Side-chain swaps in a minibinder against a UEV domain-containing protein

The target was a UEV domain-containing protein from Rhabditida.

Target sequence: MSSGHQVQQCLVRANAKYVDSAKKDVVGALTQFKDLAAGTDTFMFPDGKRRTAFRLKGTIPVYYKGACYNIPVTVFLWDTHPYYAPICYVNPTATMVIKESEHVNKEGKVFLPYLNEWRFPGYDLSGLLQISLQFKAEIAPGGLETQI

Starting binder sequence: DPVDFSALGDMSLDELRRFIRRQERDYREAARTGAFKSASDRREHAQFIRDARAFYRRRKRAAQ

Computed backbone of the complex, before any changes:
């Protein structure tokens, strides 16, 4: 689990503009979702620019038809986080493939009302991740299921 | 250095103006009700609104 100091270092490395607010949001999410880790990656944002971005990466537990699936996700933050919505992906693995749906496209990008209607304060990373647990029928395990 | 608001750059000028007005309303309500958890949170929200307004003015000028 990533420490508050590590979170702050990653936010600074990613040129976060509102470090105190972003750190509080990230630490809150990591407290609830122990299998996520803070870090940075180079990411091409929708504006076509590549930047070092803060991201949470790891798995979240999704319960579907009586089974628990650990769905790999990556959540990228804009440098204006938390005042603009993060960008969320489900990630394919060697044994899981993405199944396109209403809420997940071919690249694994997630589309949820929570992201489209993002407002801060009020909406936060913990809320996003908790809602992802509730929309398990829309992130079908068959599309992200281990190849049998 | 000026804040790079690339995320806000995908909005039309009208969408950006509405977004900023919503942020200003949210700020005023939080200040009125004591909803800010710390002075730092309040200061950062106020700074974001100033930065967004400056970005709006730059885009508006560039569109002329």
């Amino acid at each position: 689990m990533s420490s508050g100091h590590q979170v702050q270092q990653c936010l600074v490395r990613a040129n976060a503009k509102y470090v105190d607010s972003a750190k509080k949001d990230v630490v809150g999410a990591l407290t609830q979702f122990k299998d996520l880790a803070a870090g940075t990656d180079t990411f091409m944002f929708p504006d076509g620019k590549r930047r070092t971005a803060f991201r949470l990466k790891g798995t979240i537990p999704v319960y579907y038809k009586g089974a628990c699936y650990n769905i790999p996700v990556t959540v990228f933050l804009w440098d204006t986080h938390p005042y603009y919505a993060p960008i969320c992906y489900v990630n394919p693995t060697a044994t899981m493939v993405i199944k396109e749906s209403e809420h997940v496209n071919k690249e694994g990008k997630v589309f949820l009302p929570y992201l489209n209607e993002w407002r801060f304060p009020g909406y936060d990373l913990s809320g996003l991740l908790q809602i992802s647990l509730q929309f398990k029928a829309e992130i079908a395990p068959g599309g992200l299921e281990t190849q049998i | 250095d000026p804040v790079d608001f690339s995320a806000l750059g995908d909005m039309s000028l009208d969408e950006l103006r509405r977004f900023i007005r919503r942020q200003e309303r949210d700020y005023r309500e939080a200040a009125r009700t004591g909803a800010f958890k710390s002075a730092s949170d309040r200061r950062e929200h106020a700074q974001f609104i100033r930065d967004a307004r400056a970005f709006y003015r730059r885009r508006k000028r560039a569109a002329q």

Every structure and binding outcome described here was computed rather than measured.

Round 1. Binder Leu8 went to Ile and Glu44 to Lys. Leu8 had grazed target Tyr84, while Glu44, in helix 3, lay against target Tyr18 and Asp20 and hydrogen-bonded to Ser21 and the backbone from Val19 to Ser21. The prediction was a regression from the starting design, which remained the parent. No reliable pose emerged. A carboxylate can accept hydrogen bonds from backbone amides and lysine cannot, which may have contributed.

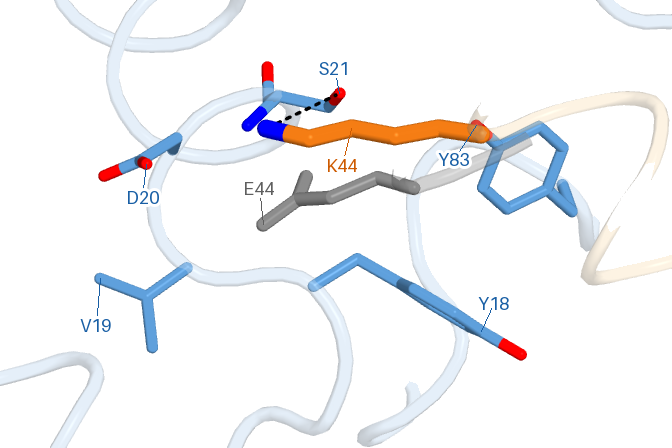
Glu44 to Lys beside target Tyr18, Val19, Asp20 and Ser21, with the old side chain gray, the new one orange and target residues blue. These views use one predicted model apiece and draw its polar contacts as dashes; the text counts only contacts that most of the models share.

Round 2. Ala35 went to Gly and His45 to Met. Ala35, in a loop, had no steady contact; His45, in helix 3, met target Tyr83 through packing and a backbone hydrogen bond. Predicted affinity was far higher, and this variant became the parent. Met45 kept those contacts and reached target Phe120, while Gly35 brushed Pro121. Binder Ser6, Ala30 and Phe48 gained packing on target Trp78, Pro121 and Thr80, respectively, though some hydrogen bonds were lost. A greasier residue at 45 probably suited its aromatic neighbours, but the glycine may also have helped.

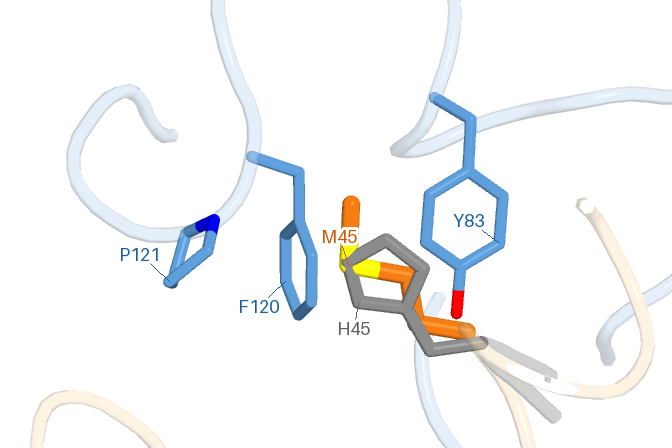
His45 to Met, with target Tyr83, Phe120 and Pro121.

Round 3. Met11 went to His and Phe48 to Trp. Loop residue Met11 had rested on target Tyr84, and Phe48, in helix 3, on target Tyr18, Thr80 and Tyr83. Modelled binding trailed the parent's by a wide margin. The binder could not be placed with confidence. The indole may have been too bulky, or histidine too polar to replace methionine.

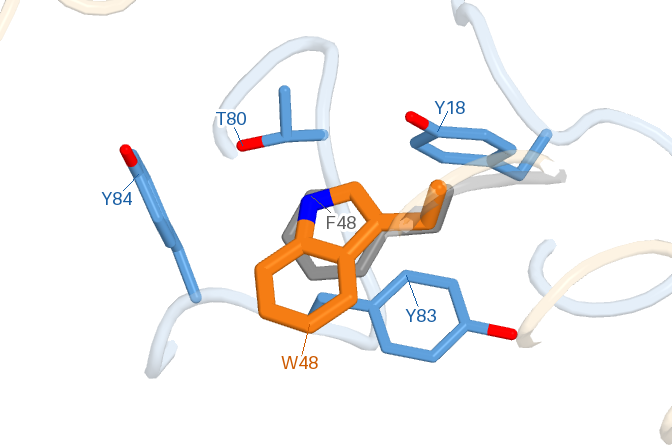
Phe48 to Trp among target Tyr18, Thr80, Tyr83 and Tyr84.

Round 4. Ser6 went to Trp and Gln23 to Phe. Ser6, in helix 1, had hydrogen-bonded to target Arg51 and touched Trp78; Gln23, in helix 2, skimmed target Tyr83. What followed was a severe impairment of predicted binding. Trp6 lay against target Arg51, Trp78 and Asp79 without the hydrogen bond, and Phe23 met target Tyr83, while binder Phe48 lost target Thr80. The added bulk may have disturbed the existing fit.

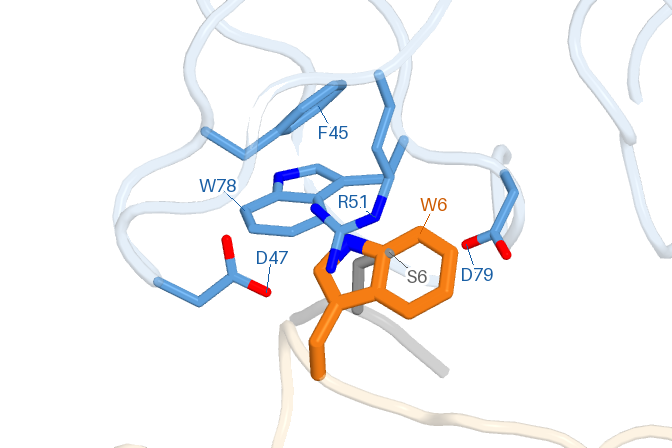
Ser6 to Trp near target Arg51, Trp78 and Asp79.

Round 5. Ala7 went to Trp and Gln47 to Leu. Ala7, in helix 1, had sat against target Trp78 and Tyr84, while Gln47 only grazed target Tyr18. The computed result was a large step back from the parent. Trp7 added target Thr80 and Leu47 stayed peripheral, but binder Phe5, Ser6 and Asp10 lost packing on target Tyr18, Trp78 and Asp47, respectively. So large a ring plausibly displaced its neighbours.

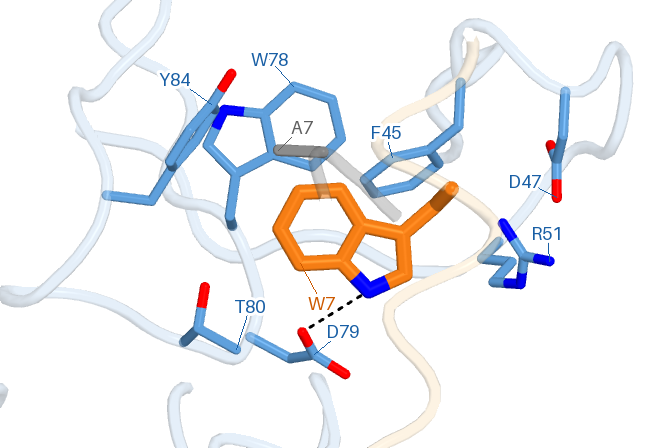
Ala7 to Trp near target Trp78, Thr80 and Tyr84, with the parent laid onto the new pose.

Round 6. Phe5 went to Ser and Phe48 to Ile. Both rings had contacted target Tyr18 and Thr80, Phe5 doing so from the N-terminal loop. Expected affinity was far lower than the parent's. There was no dependable pose, but removing both rings presumably stripped much of the cover from that shared patch.

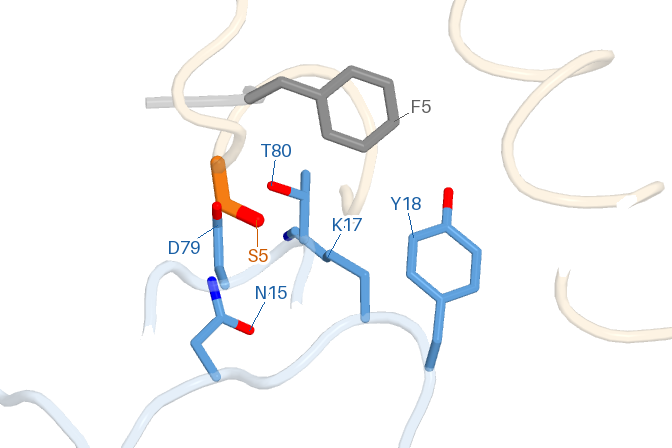
Phe5 to Ser near target Lys17, Tyr18 and Thr80, superposed on the parent's pose.

Round 7. Met45 went to Ile and Phe48 to Trp. Roughly a helical turn apart, both had leaned on target Tyr83, with Met45 also touching target Phe120. Predicted binding fell far behind the parent's, and no convincing complex formed. Trp48 had now fared poorly with different partners, suggesting crowding, although β-branched isoleucine could also have fitted the helix badly.

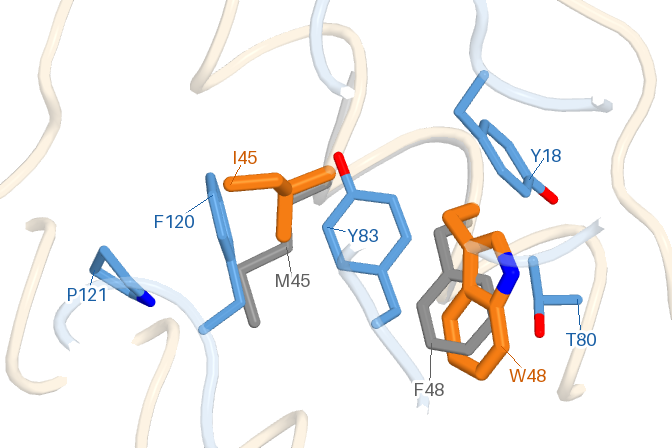
Met45 to Ile and Phe48 to Trp near target Tyr18, Tyr83 and Phe120, superposed on the parent's pose.

Round 8. Ser38 went to Asp and Asp51 to Met. Loop residue Ser38 had hydrogen-bonded to target Lys24, and Asp51, in helix 3, to target Tyr18. Modelled binding was badly impaired, with no trustworthy pose. Methionine would be a poor substitute for a hydrogen-bonding carboxylate, though its effect could not be separated from that of the new charge at 38.

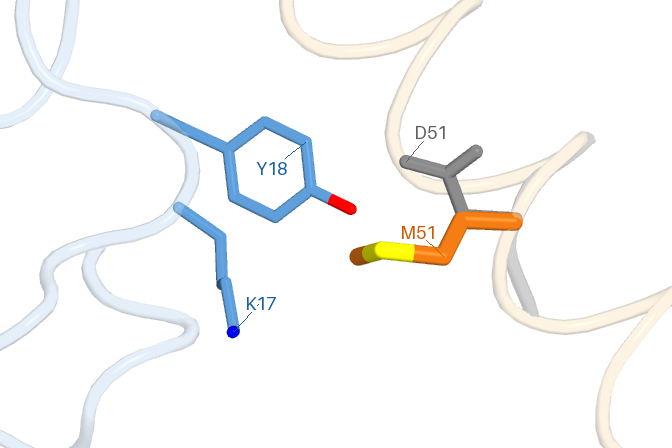
Asp51 to Met beside target Lys17 and Tyr18, superposed on the parent's pose.

Round 9. Asp10 went to Pro and Phe48 to Met. Asp10 had hydrogen-bonded to the backbone of target Asp47 despite their like charges; Phe48 lay against target Tyr18, Thr80 and Tyr83. The pair brought a steep predicted regression and left the pose uncertain. Proline may have distorted helix 1, and methionine lacks the flat face that phenylalanine offers to tyrosines.

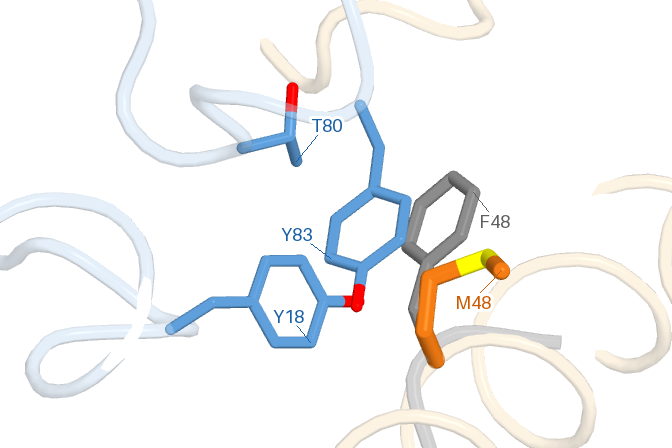
Phe48 to Met among target Tyr18, Thr80 and Tyr83.

Round 10. Phe5 went to Tyr and Phe19 to Thr. Phe5 had touched target Tyr18 and Thr80, and Phe19, in helix 2, target Tyr84. Computed affinity came out far below the parent's. Neither new residue held a steady contact, and binder Ala30 and Phe36 lost target Pro121, although binder Gln23 gained target Tyr83 and Phe120. Such scattered changes suggested that the binder had shifted as its aromatic packing gave way.

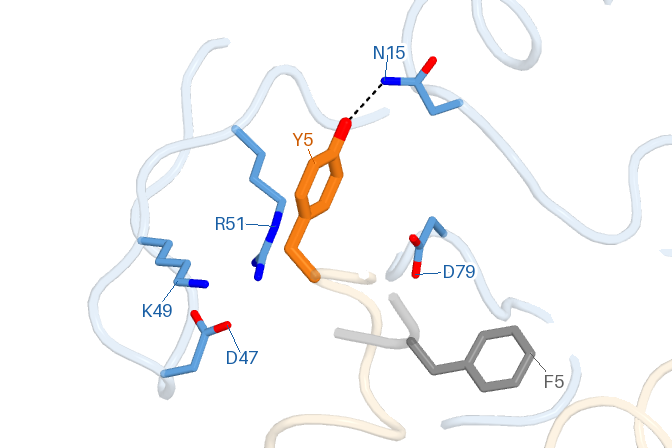
Phe5 to Tyr with target Asn15, Asp47, Arg51 and Asp79, the parent laid onto the new pose.

Round 11. Asp4 went to Ile and Phe48 to Ile. Loop residue Asp4 had only brushed target Lys17 and Asp79, whereas Phe48 sat against target Tyr18, Thr80 and Tyr83. Binding was predicted to lag far behind the parent's, with no settled pose. Since Asp4 made so little contact, loss of the ring was the likelier cause.

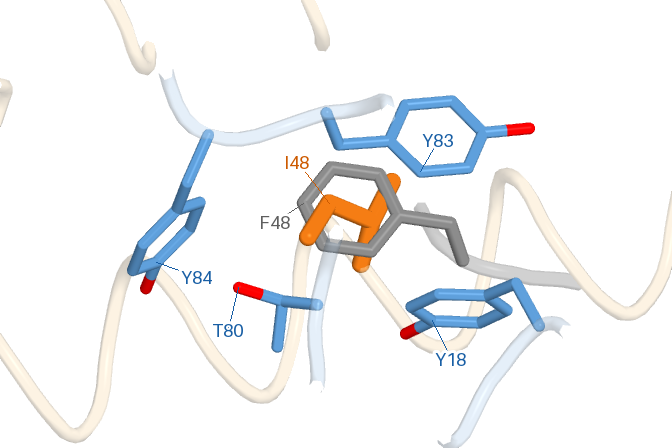
Phe48 to Ile among target Tyr18, Thr80, Tyr83 and Tyr84.

Round 12. Ala7 went to Glu and Phe48 to Met. Ala7 had contacted target Trp78 and Tyr84, and Phe48 target Tyr18, Thr80 and Tyr83. A large loss of modelled binding followed. Glu7 kept alanine's partners and hydrogen-bonded to target Thr80, but sat near the negative Asp79. Met48 held only the tyrosines, and binder Phe5 lost target Tyr18. Charge repulsion and thinner packing could both have contributed.

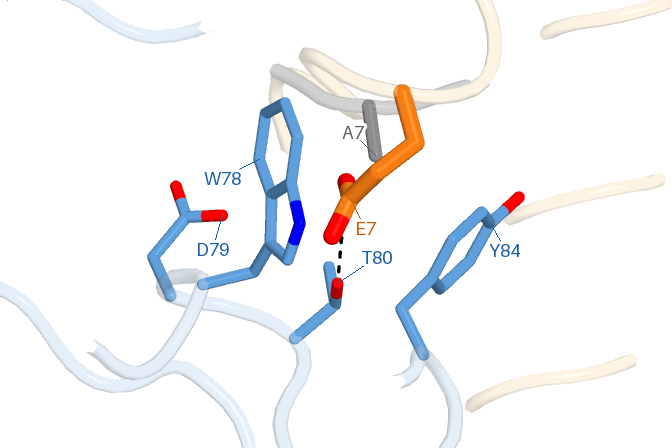
Ala7 to Glu near target Trp78, Asp79, Thr80 and Tyr84.

Round 13. Phe36 went to Met and Phe48 to Tyr. Loop residue Phe36 had covered target Phe120 and Pro121, while Phe48 adjoined target Tyr18, Thr80 and Tyr83. The prediction was a major setback from the parent, without a credible pose. Burying a hydroxyl at 48 may have been costly, as may losing the ring at 36.

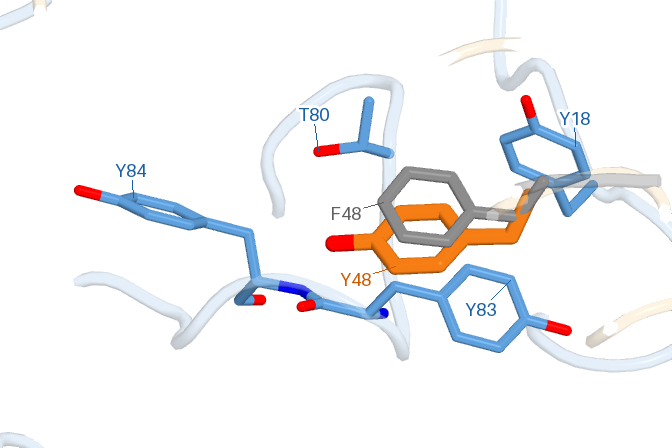
Phe48 to Tyr among target Tyr18, Thr80 and Tyr83, superposed on the parent's pose.

Round 14. Glu44 and Phe48 both went to Asp. Both had touched target Tyr18, and Glu44 also hydrogen-bonded to the side chain and backbone of target Ser21. Expected affinity was much lower than the parent's, and the binder's placement was unresolved. Asp44 may have been too short to reach, while Asp48 would have put a charge against aromatic surface.

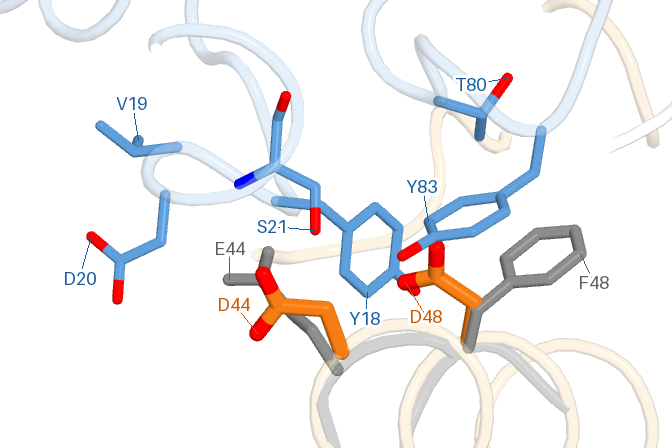
Glu44 to Asp and Phe48 to Asp near target Tyr18, Ser21 and Tyr83, superposed on the parent's pose.

Round 15. Phe19 went to Met and Glu44 to Leu. Phe19 had rested on target Tyr84, and Glu44 was hydrogen-bonded to target Ser21, close to Asp20. Computed binding fell far short of the parent's, with no clear pose. Leucine would remove the like-charge pairing but also the hydrogen bonds, probably a poor trade, and losing the Phe19 ring may have added to the cost.

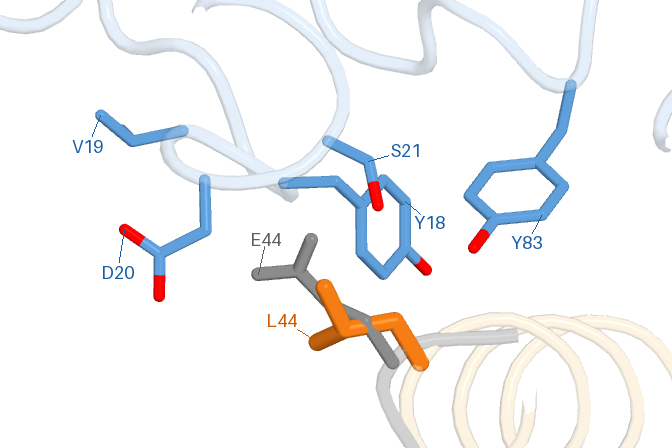
Glu44 to Leu beside target Tyr18, Val19, Asp20 and Ser21.

Round 16. Asp10 went to Glu and Asp26 to Asn. Asp10 had lain against target Asp47 and bonded to its backbone; Asp26, in helix 2, just reached target Arg119 and Phe120. Predicted binding was enhanced, and both swaps passed into the new parent. Glu10 stayed against target Asp47 without the hydrogen bond, and Asn26 settled on target Arg119. Binder Ser40 gained a hydrogen bond to target Lys24, and binder Met45 reached target Pro121. Better seating may have been responsible, since charge did not readily explain the gain.

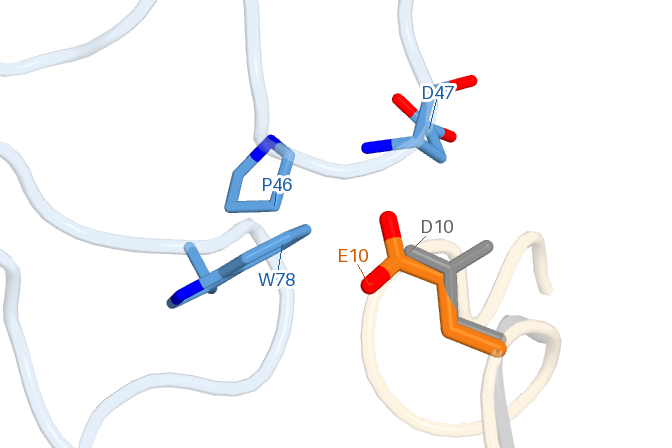
Asp10 to Glu near target Pro46, Asp47 and Trp78.

Round 17. Ala7 went to Ile and Met45 to Phe. Ala7 had touched target Trp78 and Tyr84, and Met45 target Tyr83, Phe120 and Pro121. The result was a predicted improvement, and this variant became the parent. Both positions kept their partners, and binder Ser6 gained a backbone hydrogen bond to target Asp79, while binder Phe36 and Asp41 lost target Phe120. Larger hydrophobic side chains probably filled the same sites more fully, though neither swap was tested alone.

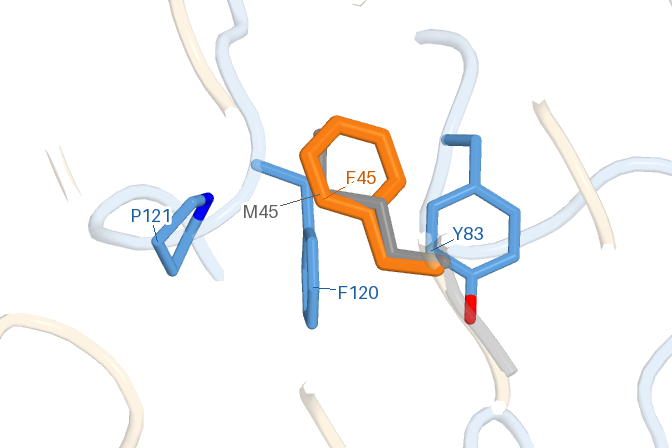
Met45 to Phe, with target Tyr83, Phe120 and Pro121.

Round 18. Ile7 went to Phe and Glu10 to Arg. Ile7 had sat against target Trp78 and Tyr84, and Glu10 against the like-charged target Asp47. Modelled affinity was lower, so the parent was kept. Phe7 touched the same rings, and Arg10 contacted target Pro46 and Asp47, bonding to the proline's backbone, but binder Ser40 lost its hydrogen bond to target Lys24. The local contacts did not explain the decline; phenylalanine may simply have been too large at 7.

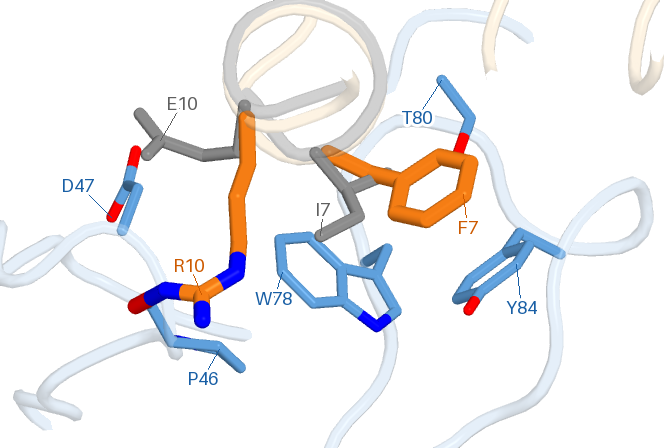
Ile7 to Phe and Glu10 to Arg near target Pro46, Asp47, Trp78 and Tyr84.

Round 19. Glu44 went to Leu and Phe48 to Glu. Glu44 had hydrogen-bonded to target Ser21, and Phe48 had nestled against target Tyr18, Thr80 and Tyr83. Predicted binding trailed the parent's badly, and no reliable pose was found. Exchanging the acidic and hydrophobic positions probably mismatched both sites.

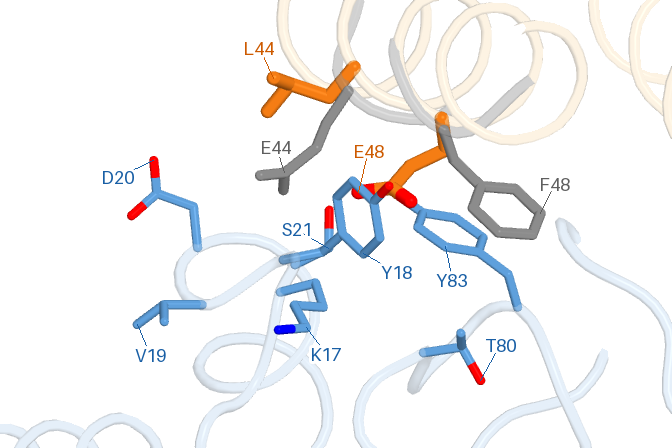
Glu44 to Leu and Phe48 to Glu near target Tyr18, Ser21, Thr80 and Tyr83, superposed on the parent's pose.

The highest-ranked design came from round 17 and carried Ala7 to Ile, Asp10 to Glu, Asp26 to Asn, Ala35 to Gly and His45 to Phe. Its predicted binding was far better than the starting design's, and its interface was modelled with confidence.

Final binder sequence: DPVDFSILGEMSLDELRRFIRRQERNYREAARTGGFKSASDRREFAQFIRDARAFYRRRKRAAQ

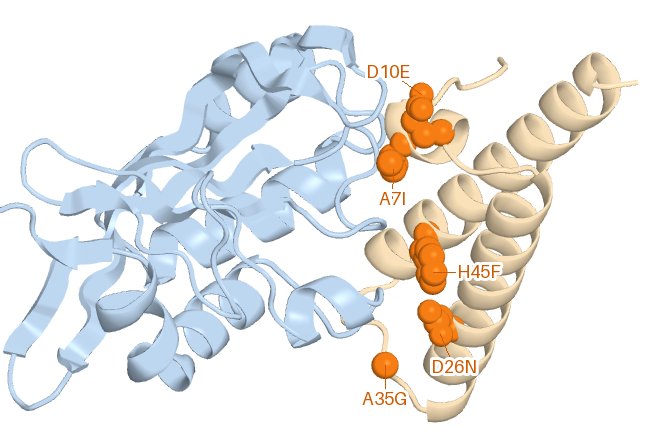
The final complex, with the target pale blue, the binder pale orange and side chains that differ from the start as orange spheres.

The predictions favored hydrophobic cover for the target's aromatic residues. That meant binder Phe48 against target Tyr18, Thr80 and Tyr83, supported by binder Phe5, and Phe or Met at 45 against target Tyr83, Phe120 and Pro121. Binder Phe19 and Phe36 covered target Tyr84 and Pro121, respectively, and a modest aliphatic residue such as Ile at 7 suited target Trp78 and Tyr84. Among polar contacts, they favored keeping binder Glu44 on target Ser21, binder Asp51 on target Tyr18, and binder Ser38, Ser40 and Asp41 around target Lys24. They disfavored variants that replaced Phe5, Phe19, Glu44 or Phe48, even conservatively, or that put Trp at 6 or an aromatic or acidic residue at 7. Because swaps always came in pairs, these preferences remained inferences, best supported at Phe48 and Glu44, where varied replacements consistently accompanied weaker predicted binding.